Engineer: The target is a bacterial SCP2 domain-containing protein. Its site mixes exposed hydrophobic side chains with charged and polar groups, so a binder has to cover the former without stranding the latter. How does our helical minibinder approach that?

Target sequence: MIAESKKAKPARDRNKPDVSGPQAARTCEELLRSMPYGFNPGAAGGLEAVYQFEVTGSESFTAHLQIAGGICTYHSGPAAKPDVIVKTPADVWLAVSKGEIDGQQAFMTGKYKVDGDISLLLRLKSIFSG

Starting binder: SDEFSEAKMLISYLEKNLDPKAAEELKEVLELVKAGRDREEVFRRYREVYDKYGRNPKIRSDLEFFREWLDRYFRQ

This is the structural model for those sequences.
Amino acid sequence: MIAESKKAKPARDRNKPDVSGPQAARTCEELLRSMPYGFNPGAAGGLEAVYQFEVTGSESFTAHLQIAGGICTYHSGPAAKPDVIVKTPADVWLAVSKGEIDGQQAFMTGKYKVDGDISLLLRLKSIFSG
Amino acid sequence: SDEFSEAKMLISYLEKNLDPKAAEELKEVLELVKAGRDREEVFRRYREVYDKYGRNPKIRSDLEFFREWLDRYFRQ
Repeated sequence: MIAESKKAKPARDRNKPDVSGPQAARTCEELLRSMPYGFNPGAAGGLEAVYQFEVTGSESFTAHLQIAGGICTYHSGPAAKPDVIVKTPADVWLAVSKGEIDGQQAFMTGKYKVDGDISLLLRLKSIFSG
Repeated sequence: SDEFSEAKMLISYLEKNLDPKAAEELKEVLELVKAGRDREEVFRRYREVYDKYGRNPKIRSDLEFFREWLDRYFRQ
């Protein structure tokens, strides 16, 4: 059976991904904590990677997302071995994630910075296509 | 953003942080795309770049993303 990818997804089930994505988040921390629920293991294609976020400005914290075995998990604090580090003001990352500003242009003009494997950053949109 | 934004971002990062010569040669591939050259010519030049620089795992990861981007570009 070819999947009915257009089917409405159940709301409010705590064991299901939150497919509202970044539009539901009020803060960068809420956004990052919600990302595992939007994770698409098919699009990840067996990827194993650690994404670290170093958030500054109106919020100040470090967190990381670990992808392994088709599962994405959120962790407070720095990772031992991140594959890519996103260094961003909270409001910039929220705006990029909500589509309010263009993420590629924000990168090119220095509104946020990336260290490590940038191809992992570029794949974020497809992997978390909530 | 324009349709080349992801490719430009990848090349800019590669130039500044990994290997400016690899970035220059990958930019030549992008310029062939922008010039409307056909898929076979673009992928032939891409393969030369991959063979030359793809032994470094960090560069190879970027080149593999660029290959996926080329596949998407020519599919539309």

Analyst: Nothing here is measured: all structures and effects on binding are model predictions. The binder uses its first and fourth helices to cover the target's Phe107, Met108, Ile118 and Leu122, and to reach polar groups nearby. Every residue we name above 100 is the target's, and the rest are the binder's.

Engineer: What about phenylalanine in place of Tyr13, glutamate in place of Asp62 and aspartate in place of Glu68?

Analyst: Tyr13 lies against Ile118 and hydrogen-bonds to the Gly116 backbone, Asp62 sits near the like-charged Asp117, and Glu68 forms a salt bridge with Arg123. The modelled interface deteriorates, and no reliable binding pose emerges. Losing the hydroxyl or shortening the salt-bridging side chain could be responsible.

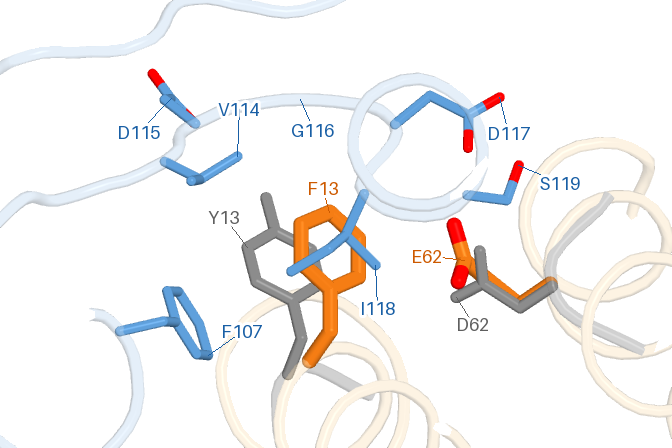
Phe13 and Glu62, overlaid on the earlier pose near Gly116, Asp117 and Ile118, with old side chains gray, new ones orange and target residues blue. Each close-up shows one of several predicted models, with close polar atoms joined by dashes; the text follows the consensus of the predictions, so the two can differ.

Engineer: And aspartate in place of Glu6, in the first helix?

Analyst: Glu6 only grazes Gln104 and Leu122. The substitution is predicted to be advantageous, making this the working design. Asp6 just brushes Leu122, while Tyr13 gains contact with Val114. The shorter acid may let the helix settle better.

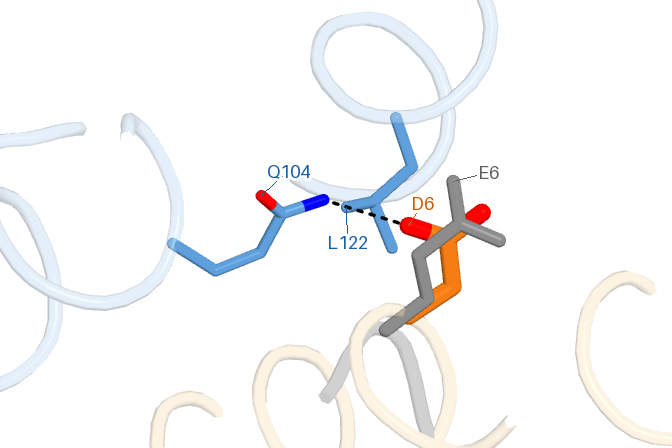
Aspartate in place of Glu6, with Gln104 and Leu122.

Engineer: Suppose we put histidine in place of Ser1, tyrosine in place of Asp62 and tryptophan in place of Glu68?

Analyst: Ser1 makes a backbone hydrogen bond with Asp102, while the two acids face Asp117 and Arg123. The modelled interface deteriorates sharply, leaving no dependable pose. Added bulk and the lost salt bridge are both plausible causes.

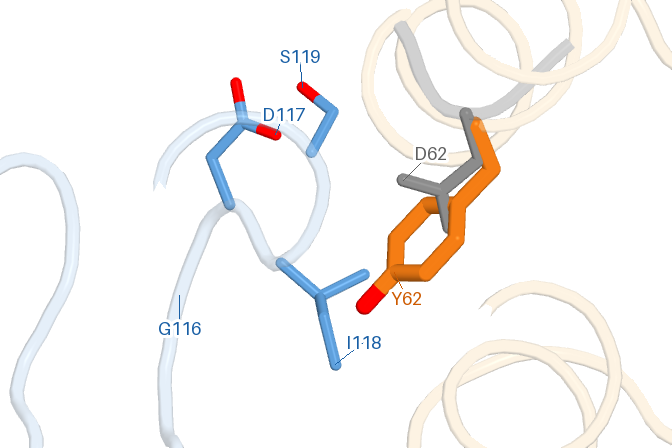
Tyrosine in place of Asp62, overlaid on the earlier pose near Asp117 and Ser119.

Engineer: How about histidine in place of Tyr13 and tyrosine in place of Phe65?

Analyst: Tyr13 touches Phe107, Val114 and Ile118 and bonds to the Gly116 backbone. Phe65, in the fourth helix, covers Ser119, Leu122 and Arg123. The modelled interface improves greatly, and both substitutions join the working design. His13 stays against Phe107 and Ile118 but bonds to the Val114 backbone, Tyr65 keeps the same partners, and Asp6 now rests on Leu122. A smaller polar ring may suit that strand edge, though either substitution could supply the gain.

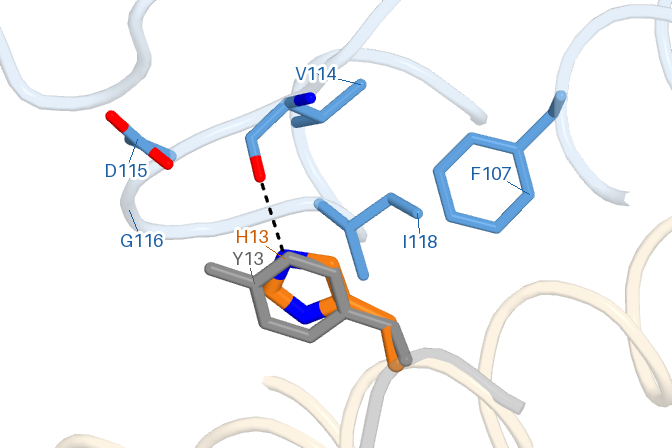
Histidine in place of Tyr13, with Phe107, Val114, Gly116 and Ile118.

Engineer: What does isoleucine in place of Leu10 do?

Analyst: Leu10 sits against Ser119 and Leu122. The substitution is predicted to be severely damaging, and the binder finds no convincing pose. Isoleucine is the same size but branches closer to the backbone, so shape probably matters.

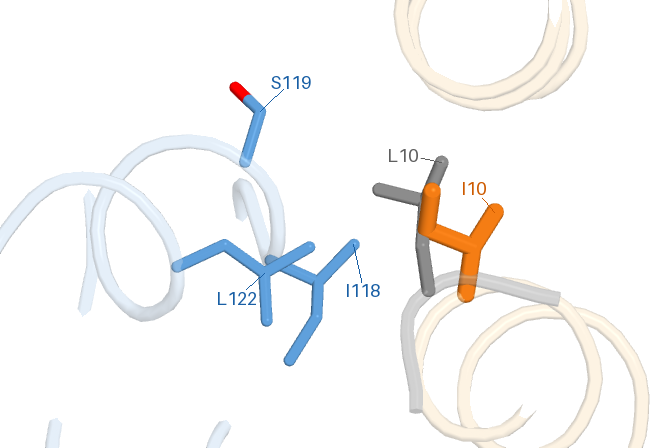
Isoleucine in place of Leu10, with Ile118, Ser119 and Leu122.

Engineer: And serine in place of Asp38?

Analyst: Asp38 is in a loop with no lasting target contact. The substitution is predicted to be tolerated, with essentially no change, and is not carried forward. Ser38 also stays clear of the target, which probably explains this, although Ser1 picks up a hydrogen bond to Asp102.

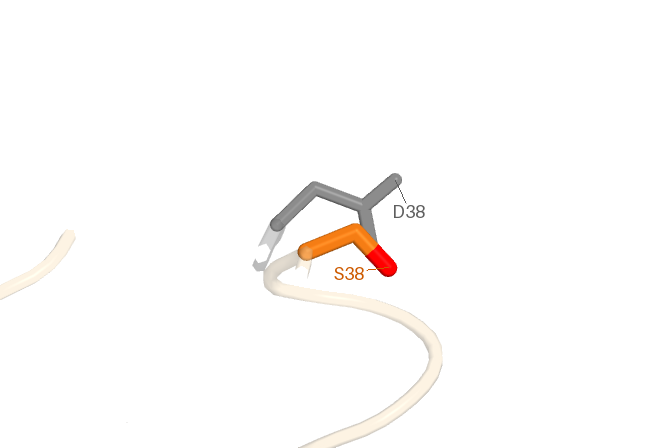
Serine in place of Asp38, with no target residue close enough to draw.

Engineer: What happens with glycine in place of Ser61?

Analyst: Ser61, in the fourth helix, hydrogen-bonds to Asp117 and Ser119. The modelled interface deteriorates badly. Gly61 merely skims Ser119. Losing the hydroxyl is the likely cause, and glycine may also loosen the helix.

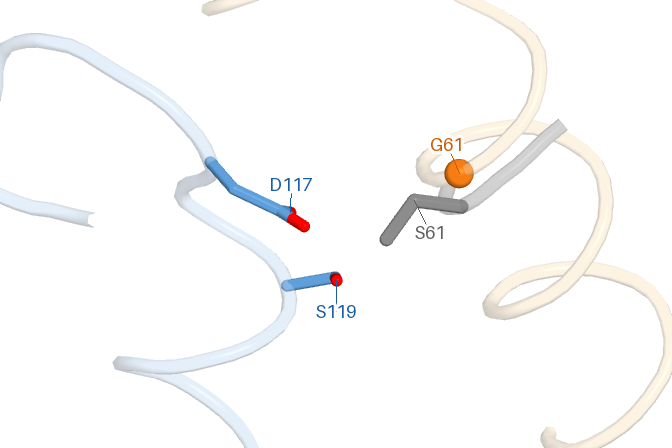
Glycine in place of Ser61, with Asp117 and Ser119.

Engineer: Take glycine in place of Ser5, glutamate in place of Lys8 and glutamate in place of Asp51.

Analyst: Ser5 touches and hydrogen-bonds to Gln104, Lys8 grazes Gln104 and Met108, and Asp51 has no stable target contact. The modelled interface improves, so all three enter the working design. Gly5 scarcely meets Gln104, Glu8 brushes Met108 and Glu51 stays away. However, Asp6 and the Asp2 backbone now bond to Gln104, and Met9 reaches Met108, while Leu10 leaves Ser119. Room at position 5 may let Gln104 find new partners, but no substitution is isolated.

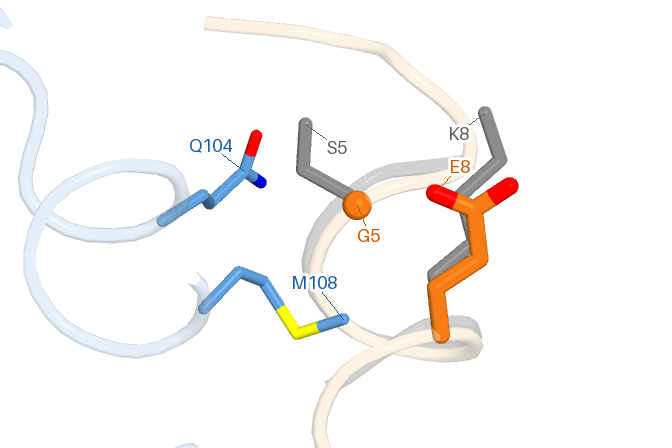
Glycine in place of Ser5 and glutamate in place of Lys8, with Gln104 and Met108.

Engineer: On that design, what about isoleucine in place of Leu10 together with glycine in place of Ser61?

Analyst: Leu10 contacts Leu122, and Ser61 bonds to Asp117 and Ser119. The pair is predicted to be highly damaging. Ile10 still reaches Leu122, but Gly61 loses both bonds and His13 slips off Val114. Each was harmful alone earlier, so both probably contribute.

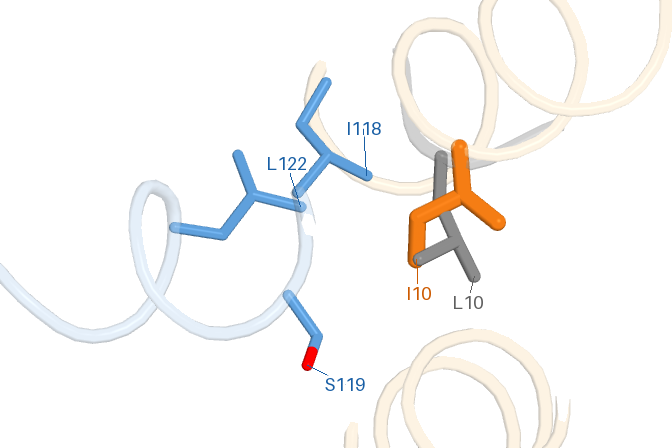
Isoleucine in place of Leu10 in the paired variant, with Ile118, Ser119 and Leu122.

Engineer: And isoleucine in place of Leu10 alone, on this working design?

Analyst: Starting from the same leucine contact with Leu122, the modelled interface deteriorates steeply. Ile10 keeps that contact, but His13 loses its packing against Phe107 and Val114 and gains a bond to the Gly116 backbone. The altered branching seems to disturb a neighbour one helical turn away.

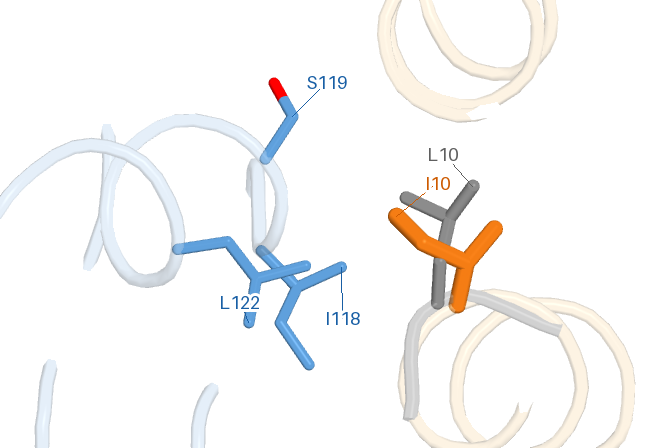
Isoleucine in place of Leu10 as a single substitution, with Ile118, Ser119 and Leu122.

Engineer: Consider serine in place of Asp2, threonine in place of Asp62 and threonine in place of Tyr65.

Analyst: Asp2 bonds to Gln104 through its backbone, Asp62 neighbours Asp117, and Tyr65 spans Ser119, Leu122 and Arg123. This variant is predicted to be very damaging. Ser2 keeps its bond and Glu8 gains contact with Met108, but Thr62 has no steady partner, Thr65 reaches only Ser119, and His13 loses Phe107 and Val114. Any relief from charge repulsion is apparently outweighed, perhaps by the missing ring.

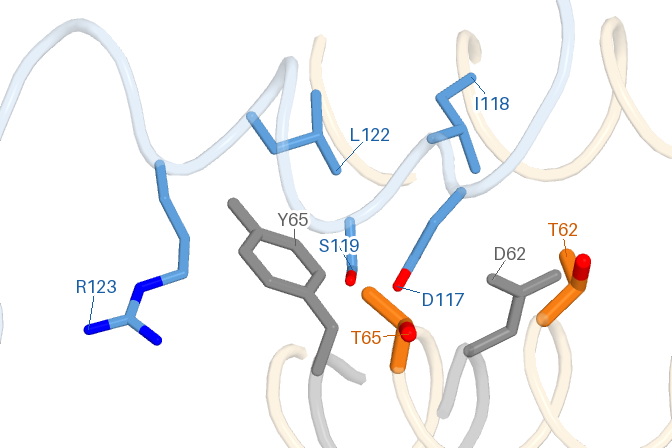
Threonine in place of both Tyr65 and Asp62, with Asp117, Ser119, Leu122 and Arg123.

Engineer: What about glutamate in place of Asp6 and tyrosine in place of Leu10?

Analyst: Asp6 now bonds to Gln104, touches Leu122 and forms a salt bridge with Lys125. Leu10 also meets Leu122. The modelled interface deteriorates drastically, with no trustworthy pose. Two larger side chains may crowd Leu122, though their effects cannot be separated.

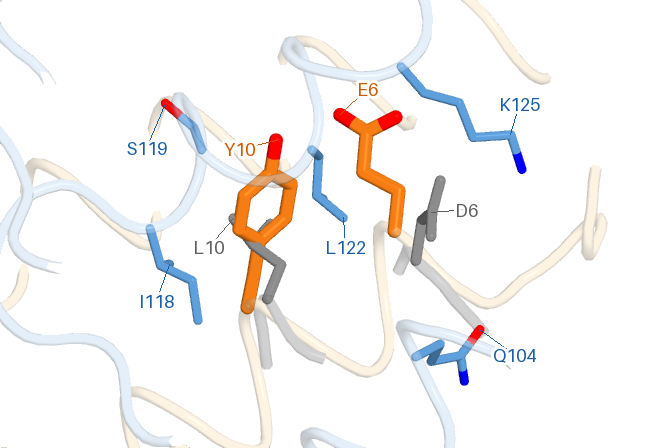
Tyrosine in place of Leu10 and glutamate in place of Asp6, with Gln104, Leu122 and Lys125.

Engineer: How does histidine in place of Gly5 fare?

Analyst: Gly5 makes only glancing contact with Gln104. The substitution is predicted to be strongly damaging. His5 does rest on Gln104, but Asp2 loses its bond there and ends up near the like-charged Asp102. The ring appears to gain a contact by displacing the binder's N-terminus.

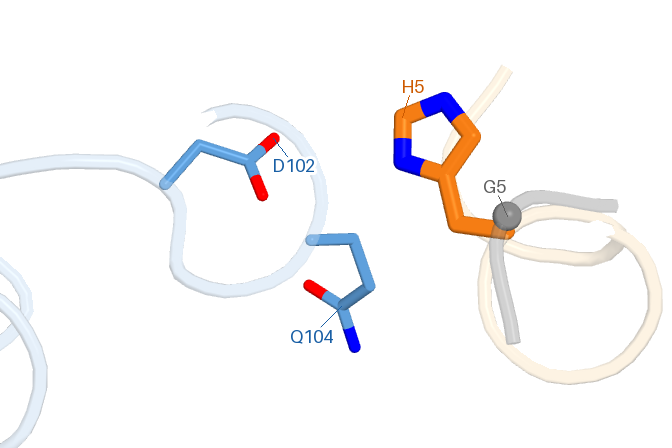
Histidine in place of Gly5, with Asp102 and Gln104.

Engineer: And serine in place of Asp2, phenylalanine in place of Leu10 and asparagine in place of Ser61?

Analyst: The original residues engage, respectively, Gln104, Leu122, and Asp117 with Ser119. The modelled interface deteriorates heavily, and the pose becomes uncertain. Ser2 preserved its backbone bond earlier, so I suspect the larger side chains at 10 and 61.

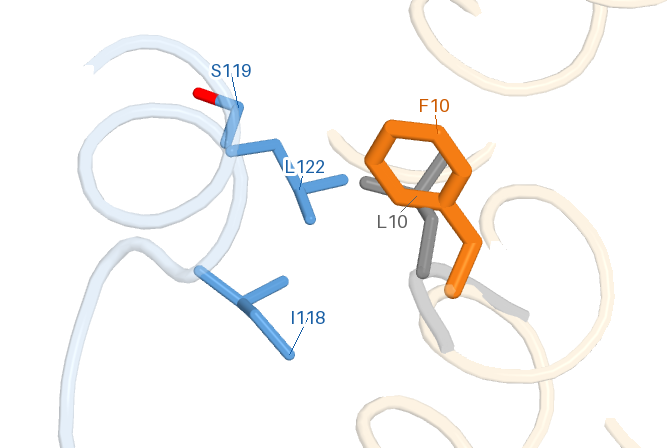
Phenylalanine in place of Leu10, with Ile118, Ser119 and Leu122.

Engineer: What about just asparagine in place of Tyr65?

Analyst: Tyr65 lies across Ser119, Leu122 and Arg123. The prediction is that this is seriously damaging, with no well-defined pose. A small amide probably cannot cover the surface that a ring does.

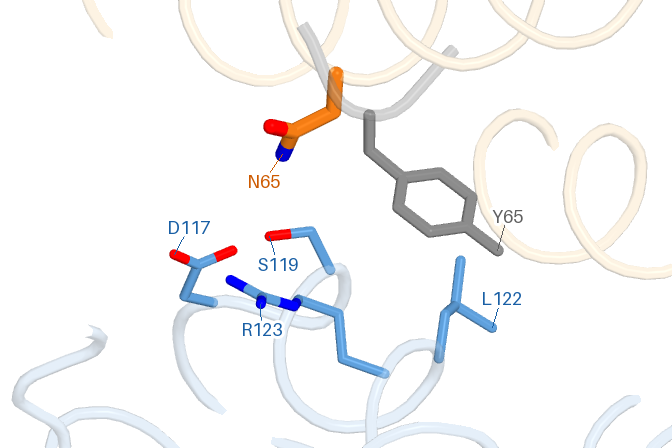
Asparagine in place of Tyr65, with Ser119, Leu122 and Arg123.

Engineer: Suppose isoleucine in place of Leu10 comes with arginine in place of Glu15?

Analyst: Leu10 touches Leu122, while Glu15 has no regular target partner. The modelled interface deteriorates by a wide margin. Arg15 makes no steady contact, Ile10 stays on Leu122, and Tyr65 gains a bond to that residue's backbone. His13 shifts as it does with isoleucine alone, suggesting that position 10 is the cause.

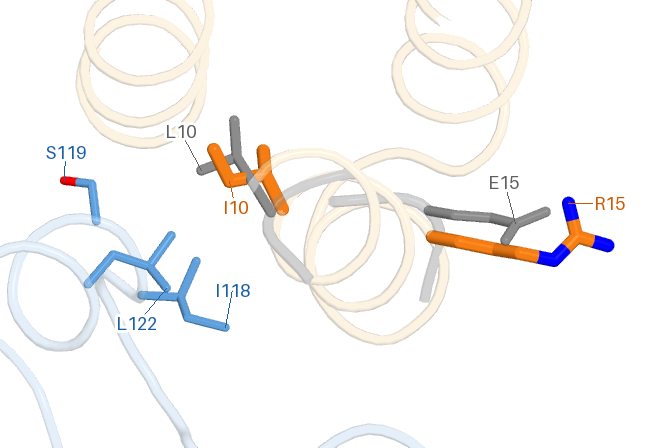
Isoleucine in place of Leu10 and arginine in place of Glu15, with Ile118, Ser119 and Leu122.

Engineer: And phenylalanine in place of Met9?

Analyst: Met9 nestles among Gln104, Phe107, Met108 and Leu122. The substitution is predicted to be profoundly damaging, and no credible pose remains. Flexible methionine can presumably follow a space that a rigid ring cannot.

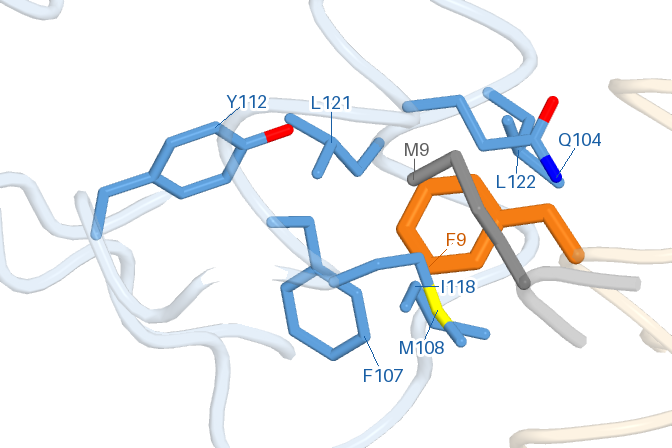
Phenylalanine in place of Met9, with Gln104, Phe107, Met108 and Leu122.

Engineer: What about serine in place of Gly5 and tryptophan in place of Tyr65?

Analyst: Gly5 skims Gln104, and Tyr65 covers Ser119, Leu122 and Arg123. The modelled interface deteriorates. Trp65 keeps those partners, Ser5 meets Gln104, Ser1 bonds to Asp102 and Leu10 regains Ser119. Yet Asp2 loses its Gln104 bond and Met9 leaves Met108. That reverses gains that arrived with glycine, hinting at position 5, although tryptophan may contribute.

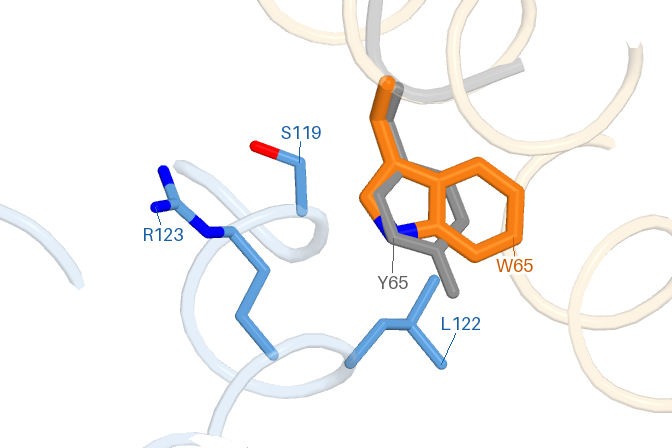
Tryptophan in place of Tyr65, with Ser119, Leu122 and Arg123.

Engineer: Which design comes out best overall?

Analyst: The working design with Gly5, Asp6, Glu8, His13, Glu51 and Tyr65. Its interface is confidently modelled and predicted to be far better than the starting one.

Final binder: SDEFGDAEMLISHLEKNLDPKAAEELKEVLELVKAGRDREEVFRRYREVYEKYGRNPKIRSDLEYFREWLDRYFRQ

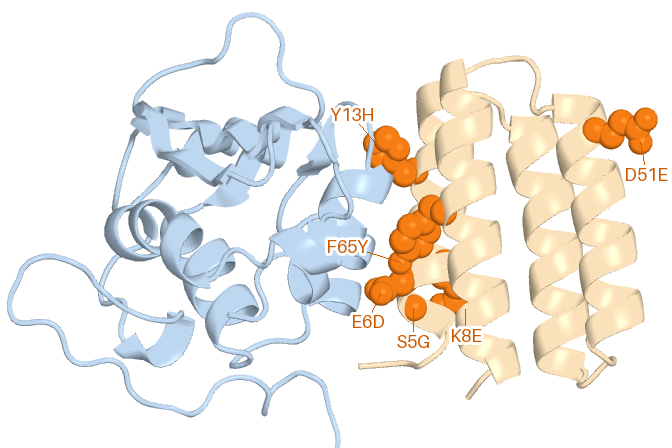
The final complex, with the target pale blue, the binder pale orange and side chains that differ from the start as orange spheres.

Engineer: So what does this target want from a binder?

Analyst: On the first helix, the predictions favor flexible methionine at 9 and leucine at 10 against the hydrophobic patch around Phe107 and Leu122. They favor a short acid at 6 for Gln104 and Lys125, and little bulk at 5. On the fourth helix, they favor a serine hydroxyl at 61 for Asp117 and Ser119, and an aromatic ring at 65 across Leu122 and Arg123. Histidine at 13, bonding to the Val114 backbone, and tyrosine at 65 are supported as a pair. Glu68 keeps its salt bridge to Arg123, though its value is never isolated.

The predictions argue against isoleucine at 10, glycine at 61, small polar residues at 65, and rings at 5, 9 or probably 10. They favor side chains that fit while preserving their neighbours' contacts.